The binder, a nanobody, covers a surface of Paraburkholderia shikimate kinase formed by the enzyme's N-terminal segment and neighbouring helices, strands and loops. Small nonpolar side chains lie there beside arginines and acidic residues.

Target sequence: MNARRVVVTDVGELAEALRPVAGGLITFDGCDGAGKTTLALKLSEALGHEVVDVDKHLNRQMGEYVKAIRLSELASDVESAFARSPVVLLSGICMRQVLVAINRIATVAVYVQRNTPMGLAGDSDFIDVESGLEASKDVLSFFTELDREVYAYHRAYRPRENADIVFTRIAH

Starting binder: DVQLQASGGGSVQAGGSLRLSCVASQNLPGFIFIGWYRQVPGSQRERVALIFYGVAAYAGSVEGRFTISRDNAKNSIYLQMNNLKPEDSAVYYCRALGEYDYWGQGTQVTVSS

This is the structural model for those sequences.
């Protein structure tokens, strides 16, 4: 069967698919509020792997997300997590950019996508820009600084197109 | 302990075809997924094609032009690349994920206009 990408919708199925992995970094990328950390915590519960949350390493006095990350602290936390678990679950936004900054490579890259109850992507502007479909000037005018950063990240790094697995969930 | 040896790259004119091969030192059926990725200098590695539990998945930029396949008897993974474009120029890496993540050394593909 041929597909554009691997899509998983059930946490139990994802956990069983990843259970054979014995080492490395499993990353959870996606838009703010997509449910990345929740998914990582559920997988930790099912598989026993350590979780690191990028958001816990933010310097709240910085304006931009990636620049606000205490990178040495994050890198040290990931290293410490690997000392306790051969597989580490890392959640955050702008993940492909964060990984470059801490000199790490994802073993499995999961993109977490929230869908509407009708099954449509909830963050379509960010997903569409990966393929060159720009949001209108009106939509862009309502973006926060974080939205603009995440939008530029999707254009440049195409995290959903380059994910190994897309995990979709219904947002309520 | 698993080694992946990639080959089949080379130079080709736009519209041409190439077939990449990747030979694994161990049996392929034990892997969660197998695939091909590519990287242009100065850019991050991008997914091209992978097989996950019998499902072949393709990047949008190569869909309909590239075909991933496997030959378990030869422990080999293939990428048939048709209708090549200059933007397909990159180093192509094969990958096999099982308990651990294994990557081939890369093979250069260059497509001239």
């Amino acid at each position: 069967m041929n597909a554009r990408r691997v899509v998983v919708t059930d946490v139990g199925e994802l956990a069983e698919a990843l259970r054979p992995v014995a080492g490395g970094l499993i990353t959870f990328d996606g838009c703010d509020g997509a449910g990345k950390t929740t998914l990582a915590l559920k997988l930790s519960e099912a598989l026993g792997h350590e979780v690191v949350d990028v958001d816990k390493h933010l310097n709240r006095q910085m304006g931009e997300y990636v620049k606000a990350i205490r990178l040495s602290e994050l890198a040290s936390d990931v290293e410490s997590a690997f000392a306790r678990s051969p597989v580490v679950l890392l959640s955050g936004i702008c993940m492909r950019q964060v990984l470059v900054a801490i000199n790490r490579i994802a073993t499995v890259a999961v993109y977490v996508q929230r869908n509407t109850p009708m099954g449509l992507a909830g963050d379509s502007d960010f997903i569409d820009v990966e393929s060159g479909l720009e949001a209108s000037k009106d939509v862009l005018s309502f973006f926060t600084e974080l939205d603009r950063e995440v939008y530029a990240y999707h254009r440049a790094y195409r995290p959903r197109e380059n994910a190994d697995i897309v995990f979709t969930r219904i947002a309520h | 302990d698993v080694q992946l040896q990639a080959s089949g790259g080379g130079s080709v004119q736009a519209g041409g075809s190439l077939r990449l091969s990747c030979v694994a030192s161990q049996n392929l059926p034990g892997f969660i997924f197998i695939g091909w990725y590519r990287q242009v200098p100065g850019s991050q590695r991008e997914r091209v094609a992978l097989i996950f539990y019998g499902v072949a998945a393709y990047a949008g930029s190569v869909e309909g032009r590239f075909t991933i396949s496997r030959d378990n008897a030869k422990n080999s993974i293939y990428l048939q690349m048709n209708n090549l474009k200059p933007e397909d120029s990159a180093v192509y890496y094969c990958r096999a994920l099982g308990e651990y993540d294994y990557w081939g050394q890369g093979t250069q593909v260059t497509v001239s206009s």

All structures and binding outcomes here are computed predictions, with no experimental measurements behind them. Residues are numbered sequentially along each chain, not by an antibody scheme. Every substitution is made in the working design, the best binder so far.

## Trial 1: Y53F

Binder Tyr53, in CDR2, only grazes target Ala17. Predicted affinity for Y53F is sharply down, and the substitution is dropped. Phe53 rests against Ala17 and binder Phe52 reaches target Ile165, but binder Gln44 loses a hydrogen bond to the target Arg96 backbone and binder Tyr100 parts from target Ala22. These small shifts do not clearly explain so large a loss.

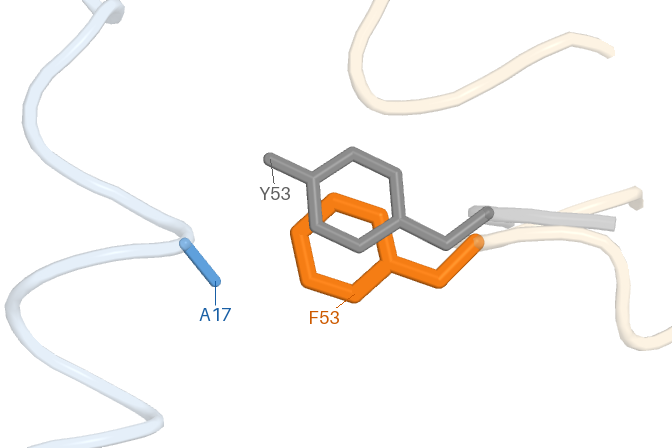
Y53F beside target Ala17, with the old side chain gray, the new one orange and target residues blue. Only one of the repeated predictions is pictured each time, with dashes for its possible hydrogen bonds; the discussion ignores those that don't recur across predictions.

## Trial 2: L50F/Y58M/R95N/G98L

In CDR2, Leu50 brushes target Val6 and Asp164, while Tyr58 lies against target Asn2 and pairs backbones with Ala3. In CDR3, Arg95 forms a salt bridge with target Asp164 and a hydrogen bond to the Thr107 backbone, and Gly98 skims target Pro20 and Val21. With L50F/Y58M/R95N/G98L installed, the binder is expected to prove far inferior, and none is kept. No reliable pose emerges. Asparagine cannot replace arginine's charge, but any of the four changes could contribute.

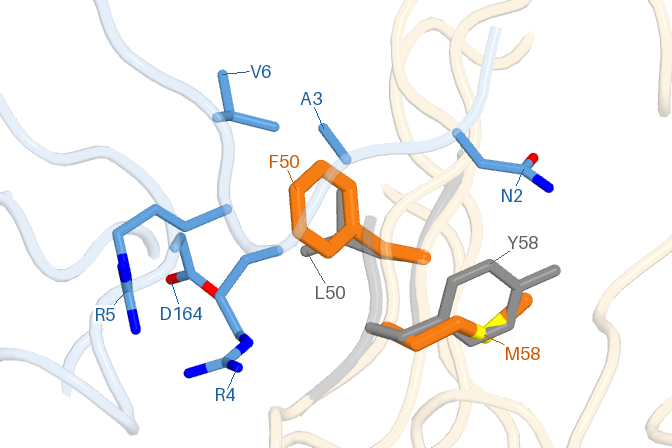
Y58M and L50F, overlaid on the earlier pose, with target Asn2, Ala3, Val6 and Asp164.

## Trial 3: L97R

Leu97, in CDR3, lightly contacts target Val21, Thr107 and Val108. In modelled binding, the L97R variant is severely impaired, so leucine stays. The variant cannot be placed with confidence. A long, charged side chain may be poorly accommodated beside the two valines.

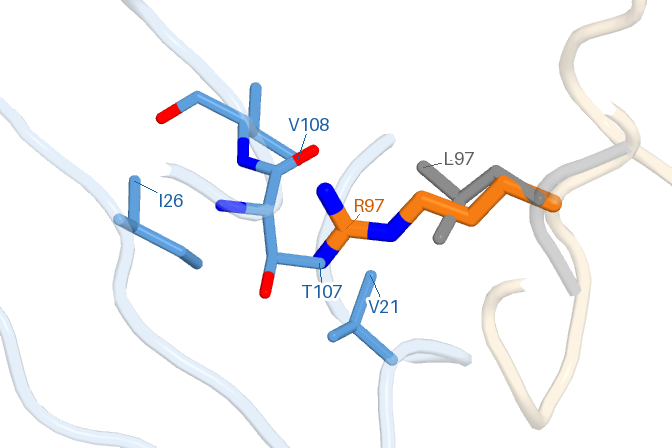
L97R, overlaid on the earlier pose, with target Val21, Ile26, Thr107 and Val108.

## Trial 4: R95H

Binder Arg95 links target Asp164 and the Thr107 backbone. R95H leaves the binder much weaker in the prediction and is discarded. No dependable complex is found. Histidine is shorter and mostly neutral, so this isolated change suggests that arginine's reach and charge matter.

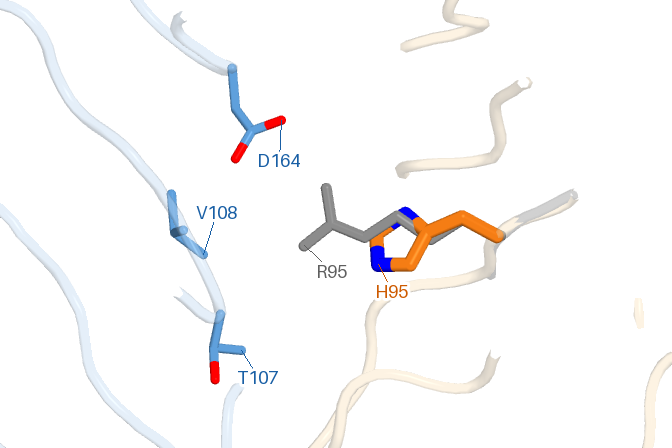
R95H, overlaid on the earlier pose, with target Thr107, Val108 and Asp164.

## Trial 5: F52W

Phe52, in CDR2, sits against target Val6 and Ala17. Computed affinity for F52W falls steeply, and phenylalanine is retained. Trp52 keeps both contacts and adds target Ile165, while binder Tyr100 loses its packing against target Ala22. The larger ring may disturb the binder's seating, although the contacts alone do not account for the size of the effect.

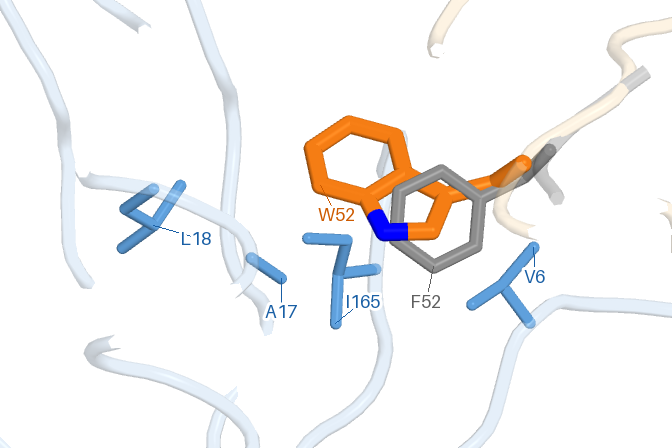
F52W with target Val6, Ala17, Leu18 and Ile165.

## Trial 6: F52I

The same Phe52 ring, against target Val6 and Ala17, gives way to a branched aliphatic group. With F52I installed, the binder is predicted to be far inferior, and the working design stands. Its placement becomes uncertain. Taken with tryptophan, this suggests that the patch needs phenylalanine's size and flat shape as well as hydrophobicity.

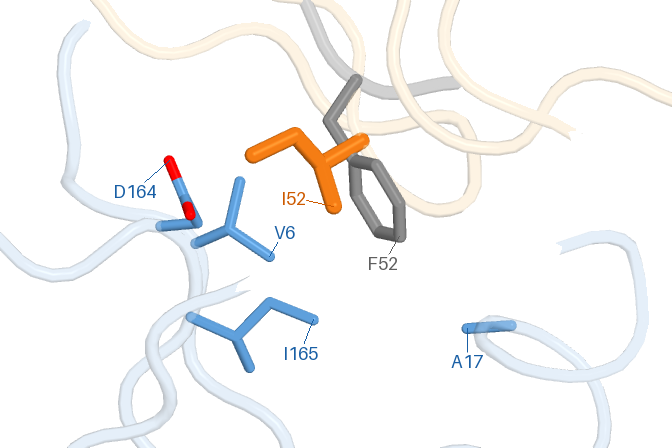
F52I with target Val6, Ala17, Asp164 and Ile165.

## Trial 7: E99A

Glu99, in CDR3, leans on target Ala22 and makes backbone-to-backbone hydrogen bonds with Ala22 and Gly23. Predicted binding of the E99A variant is improved, and it becomes the working design. Ala99 gives up the packing but keeps the hydrogen bonds. The useful interaction probably runs through the main chain, and alanine avoids holding an unpaired charge against an uncharged loop.

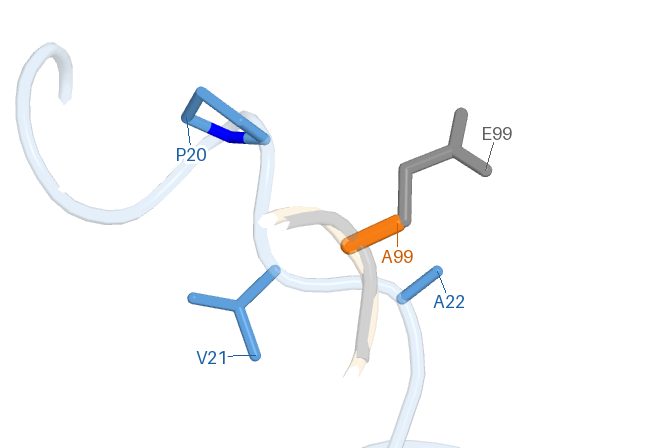
E99A with target Pro20, Val21 and Ala22.

## Trial 8: L50K/F52Y/R95Y/A99I

Binder Leu50 grazes target Val6 and Asp164, and binder Phe52 covers target Val6 and Ala17. In CDR3, Arg95 holds target Thr107 and Asp164, and Ala99 bonds to target Ala22 and Gly23. L50K/F52Y/R95Y/A99I leaves a much weaker predicted binder and is set aside. No trustworthy pose results. Losing Arg95 is a plausible cause, given R95H, but the effects cannot be separated.

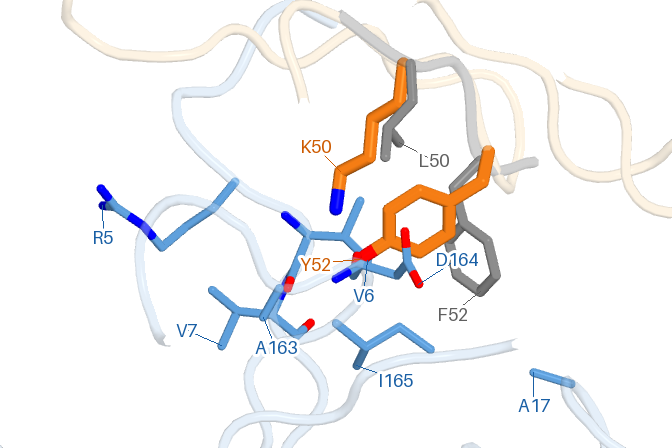
F52Y and L50K, overlaid on the earlier pose, with target Arg5, Val6, Ala17 and Asp164.

## Trial 9: I32W/F52V/Y53W/A99M

Ile32, in CDR1, meets target Pro20. Binder Phe52 and Tyr53 share target Ala17, with Phe52 also on target Val6, and binder Ala99 pairs with the target's Ala22 and Gly23. Expected affinity for I32W/F52V/Y53W/A99M is far lower, and nothing carries forward. The binding mode is unresolved. Two tryptophans may crowd the interface, and valine at position 52 probably shares isoleucine's shortcomings.

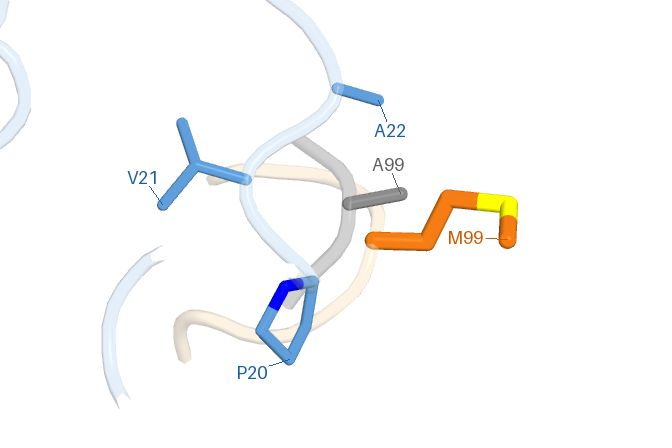
A99M with target Pro20, Val21 and Ala22.

## Trial 10: A57D

Ala57, in CDR2, rests against target Arg5. With A57D installed, the binder is expected to prove superior, and the substitution joins the working design. Asp57 forms a salt bridge with Arg5, hydrogen-bonds to the target Val6 backbone and contacts both residues. Its charge likely helps because Arg5 also lies near the binder's positive Arg47.

Nearby contacts rearrange. Binder Phe52 trades target Val6 for Val8 and Ile165, and Arg47 settles against Arg5. Binder Arg47 and Ala56 lose hydrogen bonds to the target backbone at Arg4 and Ala3, respectively.

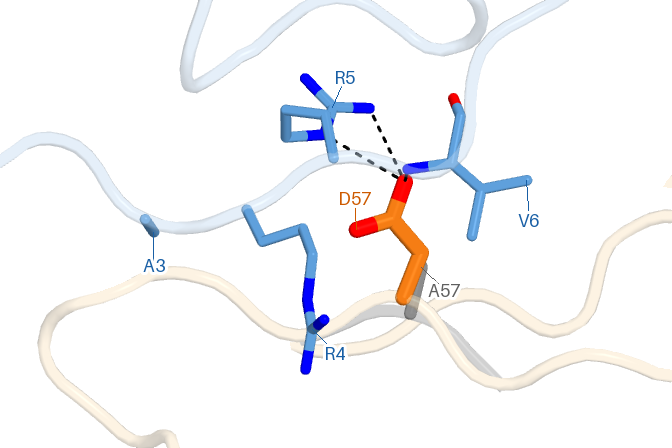
A57D with target Ala3, Arg4, Arg5 and Val6.

## Trial 11: F33L/D57E/G98N/A99T

Phe33, in CDR1, lies over target Asp164 and Ile165, and binder Asp57 engages target Arg5 and Val6. In CDR3, Gly98 skims target Pro20 and Val21, and Ala99 bonds to target Ala22. In computed binding, the F33L/D57E/G98N/A99T variant is heavily impaired and is not adopted. It has no well-defined pose. The longer glutamate might misplace the charge, or threonine might hinder backbone pairing, but neither is tested alone.

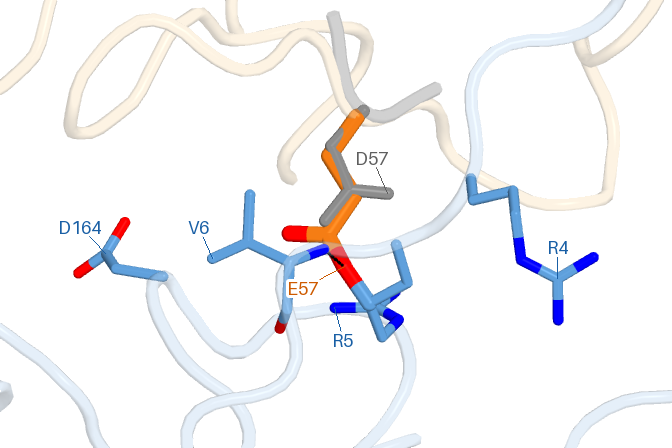
D57E with target Arg4, Arg5, Val6 and Asp164.

## Trial 12: P29S/F31A/A56P/G98L

Pro29 and Phe31, in CDR1, make no persistent target contact. Binder Ala56 brushes target Val6, and binder Gly98 brushes target Pro20 and Val21. P29S/F31A/A56P/G98L leaves the binder stronger in the prediction, and all four are kept. The new residues touch the target no more than the old ones, although binder Tyr53 gains a hydrogen bond to the target Ala17 backbone. An indirect effect on loop shape is possible, but no single substitution can be credited.

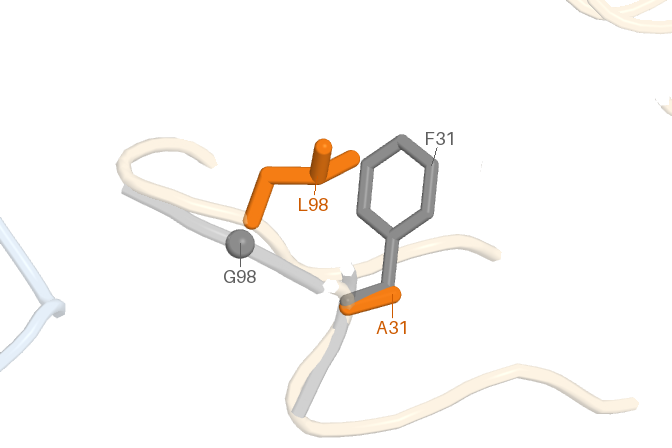
G98L and F31A, with no target residue close enough to be drawn.

## Trial 13: V55F/R95I/L97W/A99K

Val55, in CDR2, contacts target Val6. In CDR3, Arg95 bridges target Thr107 and Asp164, Leu97 grazes target Val21, Thr107 and Val108, and Ala99 pairs with target Ala22. Modelled affinity for V55F/R95I/L97W/A99K drops sharply, and the set is rejected.

The binder takes a different pose, in which its Ile95 has no steady partner. Its Phe55 meets target Gln97 and Ala101, its Trp97 meets target Tyr151, Ala152 and Arg155, and its Lys99 lies against the like-charged target Arg148. These contacts apparently fail to compensate for the original interface.

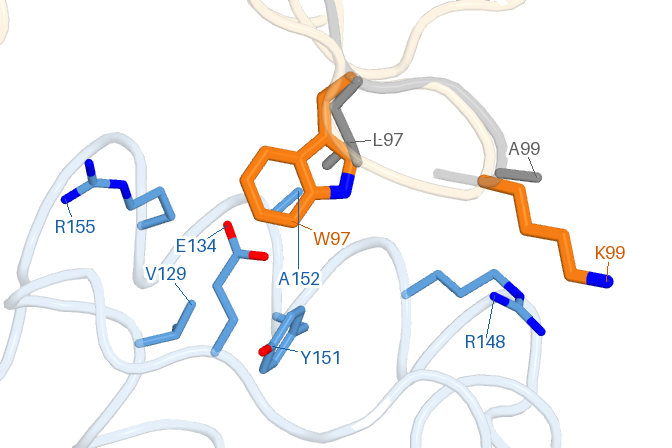
L97W and A99K, with the old binder overlaid on the new pose, near target Arg148, Tyr151, Ala152 and Arg155.

## Trial 14: F33I

Binder Phe33 now covers target Val108, Asp164 and Ile165. With F33I installed, the binder is predicted to be roughly equivalent, and the working design keeps phenylalanine. Ile33 retains only the Asp164 contact, suggesting that the ring's wider coverage adds little.

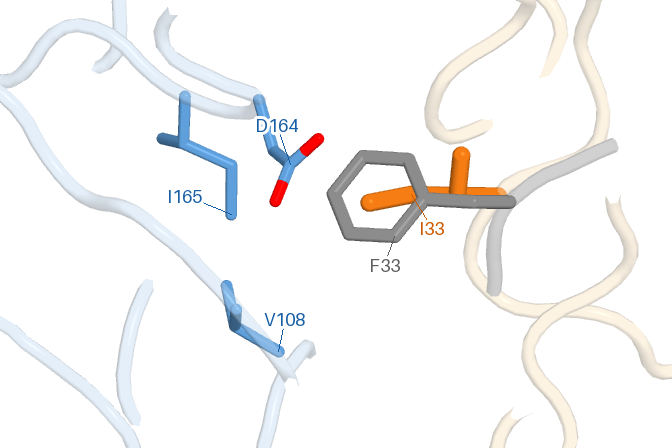
F33I with target Val108, Asp164 and Ile165.

## Trial 15: F33V/L97D/L98G/Y100L

Binder Phe33, on target Val108, Asp164 and Ile165, changes along with three CDR3 residues. Leu97 lightly meets target Val21, Thr107 and Val108, Leu98 skims target Pro20 and Val21, and Tyr100 lies on target Ala22 and Gly23. Predicted binding of the F33V/L97D/L98G/Y100L variant is greatly impaired, and it is dropped. No convincing pose is obtained. A charge at position 97 may again be unfavorable, although the other changes confound that reading.

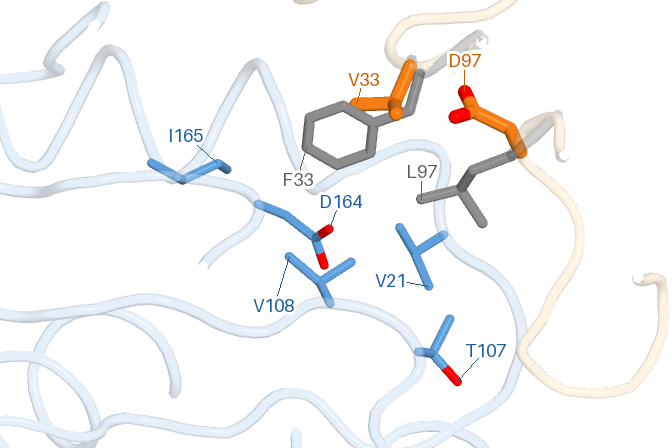
F33V and L97D, overlaid on the earlier pose, with target Val21, Thr107, Val108, Asp164 and Ile165.

## Trial 16: L50D

Binder Leu50 now presses against target Asp164. L50D leaves a far weaker binder in the model, so leucine remains. Asp50 gains a salt bridge with target Arg5, but the pose shifts. Binder Phe33 loses target Val108, and binder Gln44 and Tyr53 lose hydrogen bonds to target Arg96 and Ala17, respectively. Repulsion from Asp164 and lost nonpolar packing probably outweigh the new ion pair.

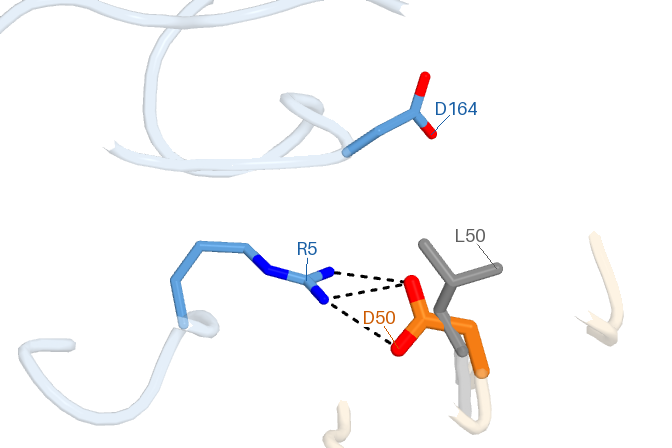
L50D with target Arg5 and Asp164.

## Trial 17: V55Y

Binder Val55 sits against target Val6. Predicted affinity for V55Y is essentially flat, and valine is retained. Tyr55 keeps the Val6 contact, implying room for a larger side chain. The hydrogen bond from binder Tyr53 to target Ala17 disappears without evident cost, so it may contribute little.

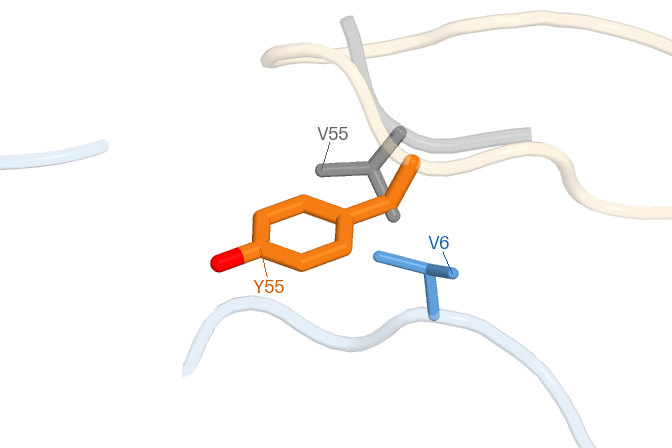
V55Y with target Val6.

## The final design

The best design comes from trial 12 and carries P29S/F31A/A56P/A57D/G98L/E99A. It is predicted to bind far better than the starting binder, with a confidently modelled interface.

Final binder: DVQLQASGGGSVQAGGSLRLSCVASQNLSGAIFIGWYRQVPGSQRERVALIFYGVPDYAGSVEGRFTISRDNAKNSIYLQMNNLKPEDSAVYYCRALLAYDYWGQGTQVTVSS

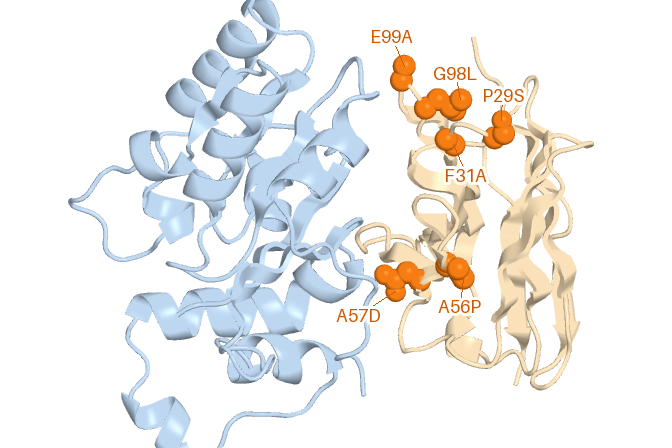
The final complex, with the target pale blue, the binder pale orange and side chains that differ from the start as orange spheres.

## What this target wants

The predictions favor precisely placed charges: binder Arg95 against target Asp164, and binder Asp57 against target Arg5. The unvaried framework adds polar contacts, including Tyr37 to target Asp164, Gln44 to target Arg96, Glu46 to target Arg158 and Arg47 to target Glu161.

They also favor phenylalanine at binder position 52, among target Val8, Ala17 and Ile165, with tyrosine at 53 and leucines at 50 and 97. Alanine suits position 99, where the backbone does the bonding. Positions 33 and 55 are more forgiving, accepting isoleucine and tyrosine, respectively.

The predictions argue against replacing Arg95, resizing Phe52, removing the Tyr53 hydroxyl, or placing an acid at position 50 or a charge at 97. An added contact appears to be of little use if it disturbs how the rest of the binder sits.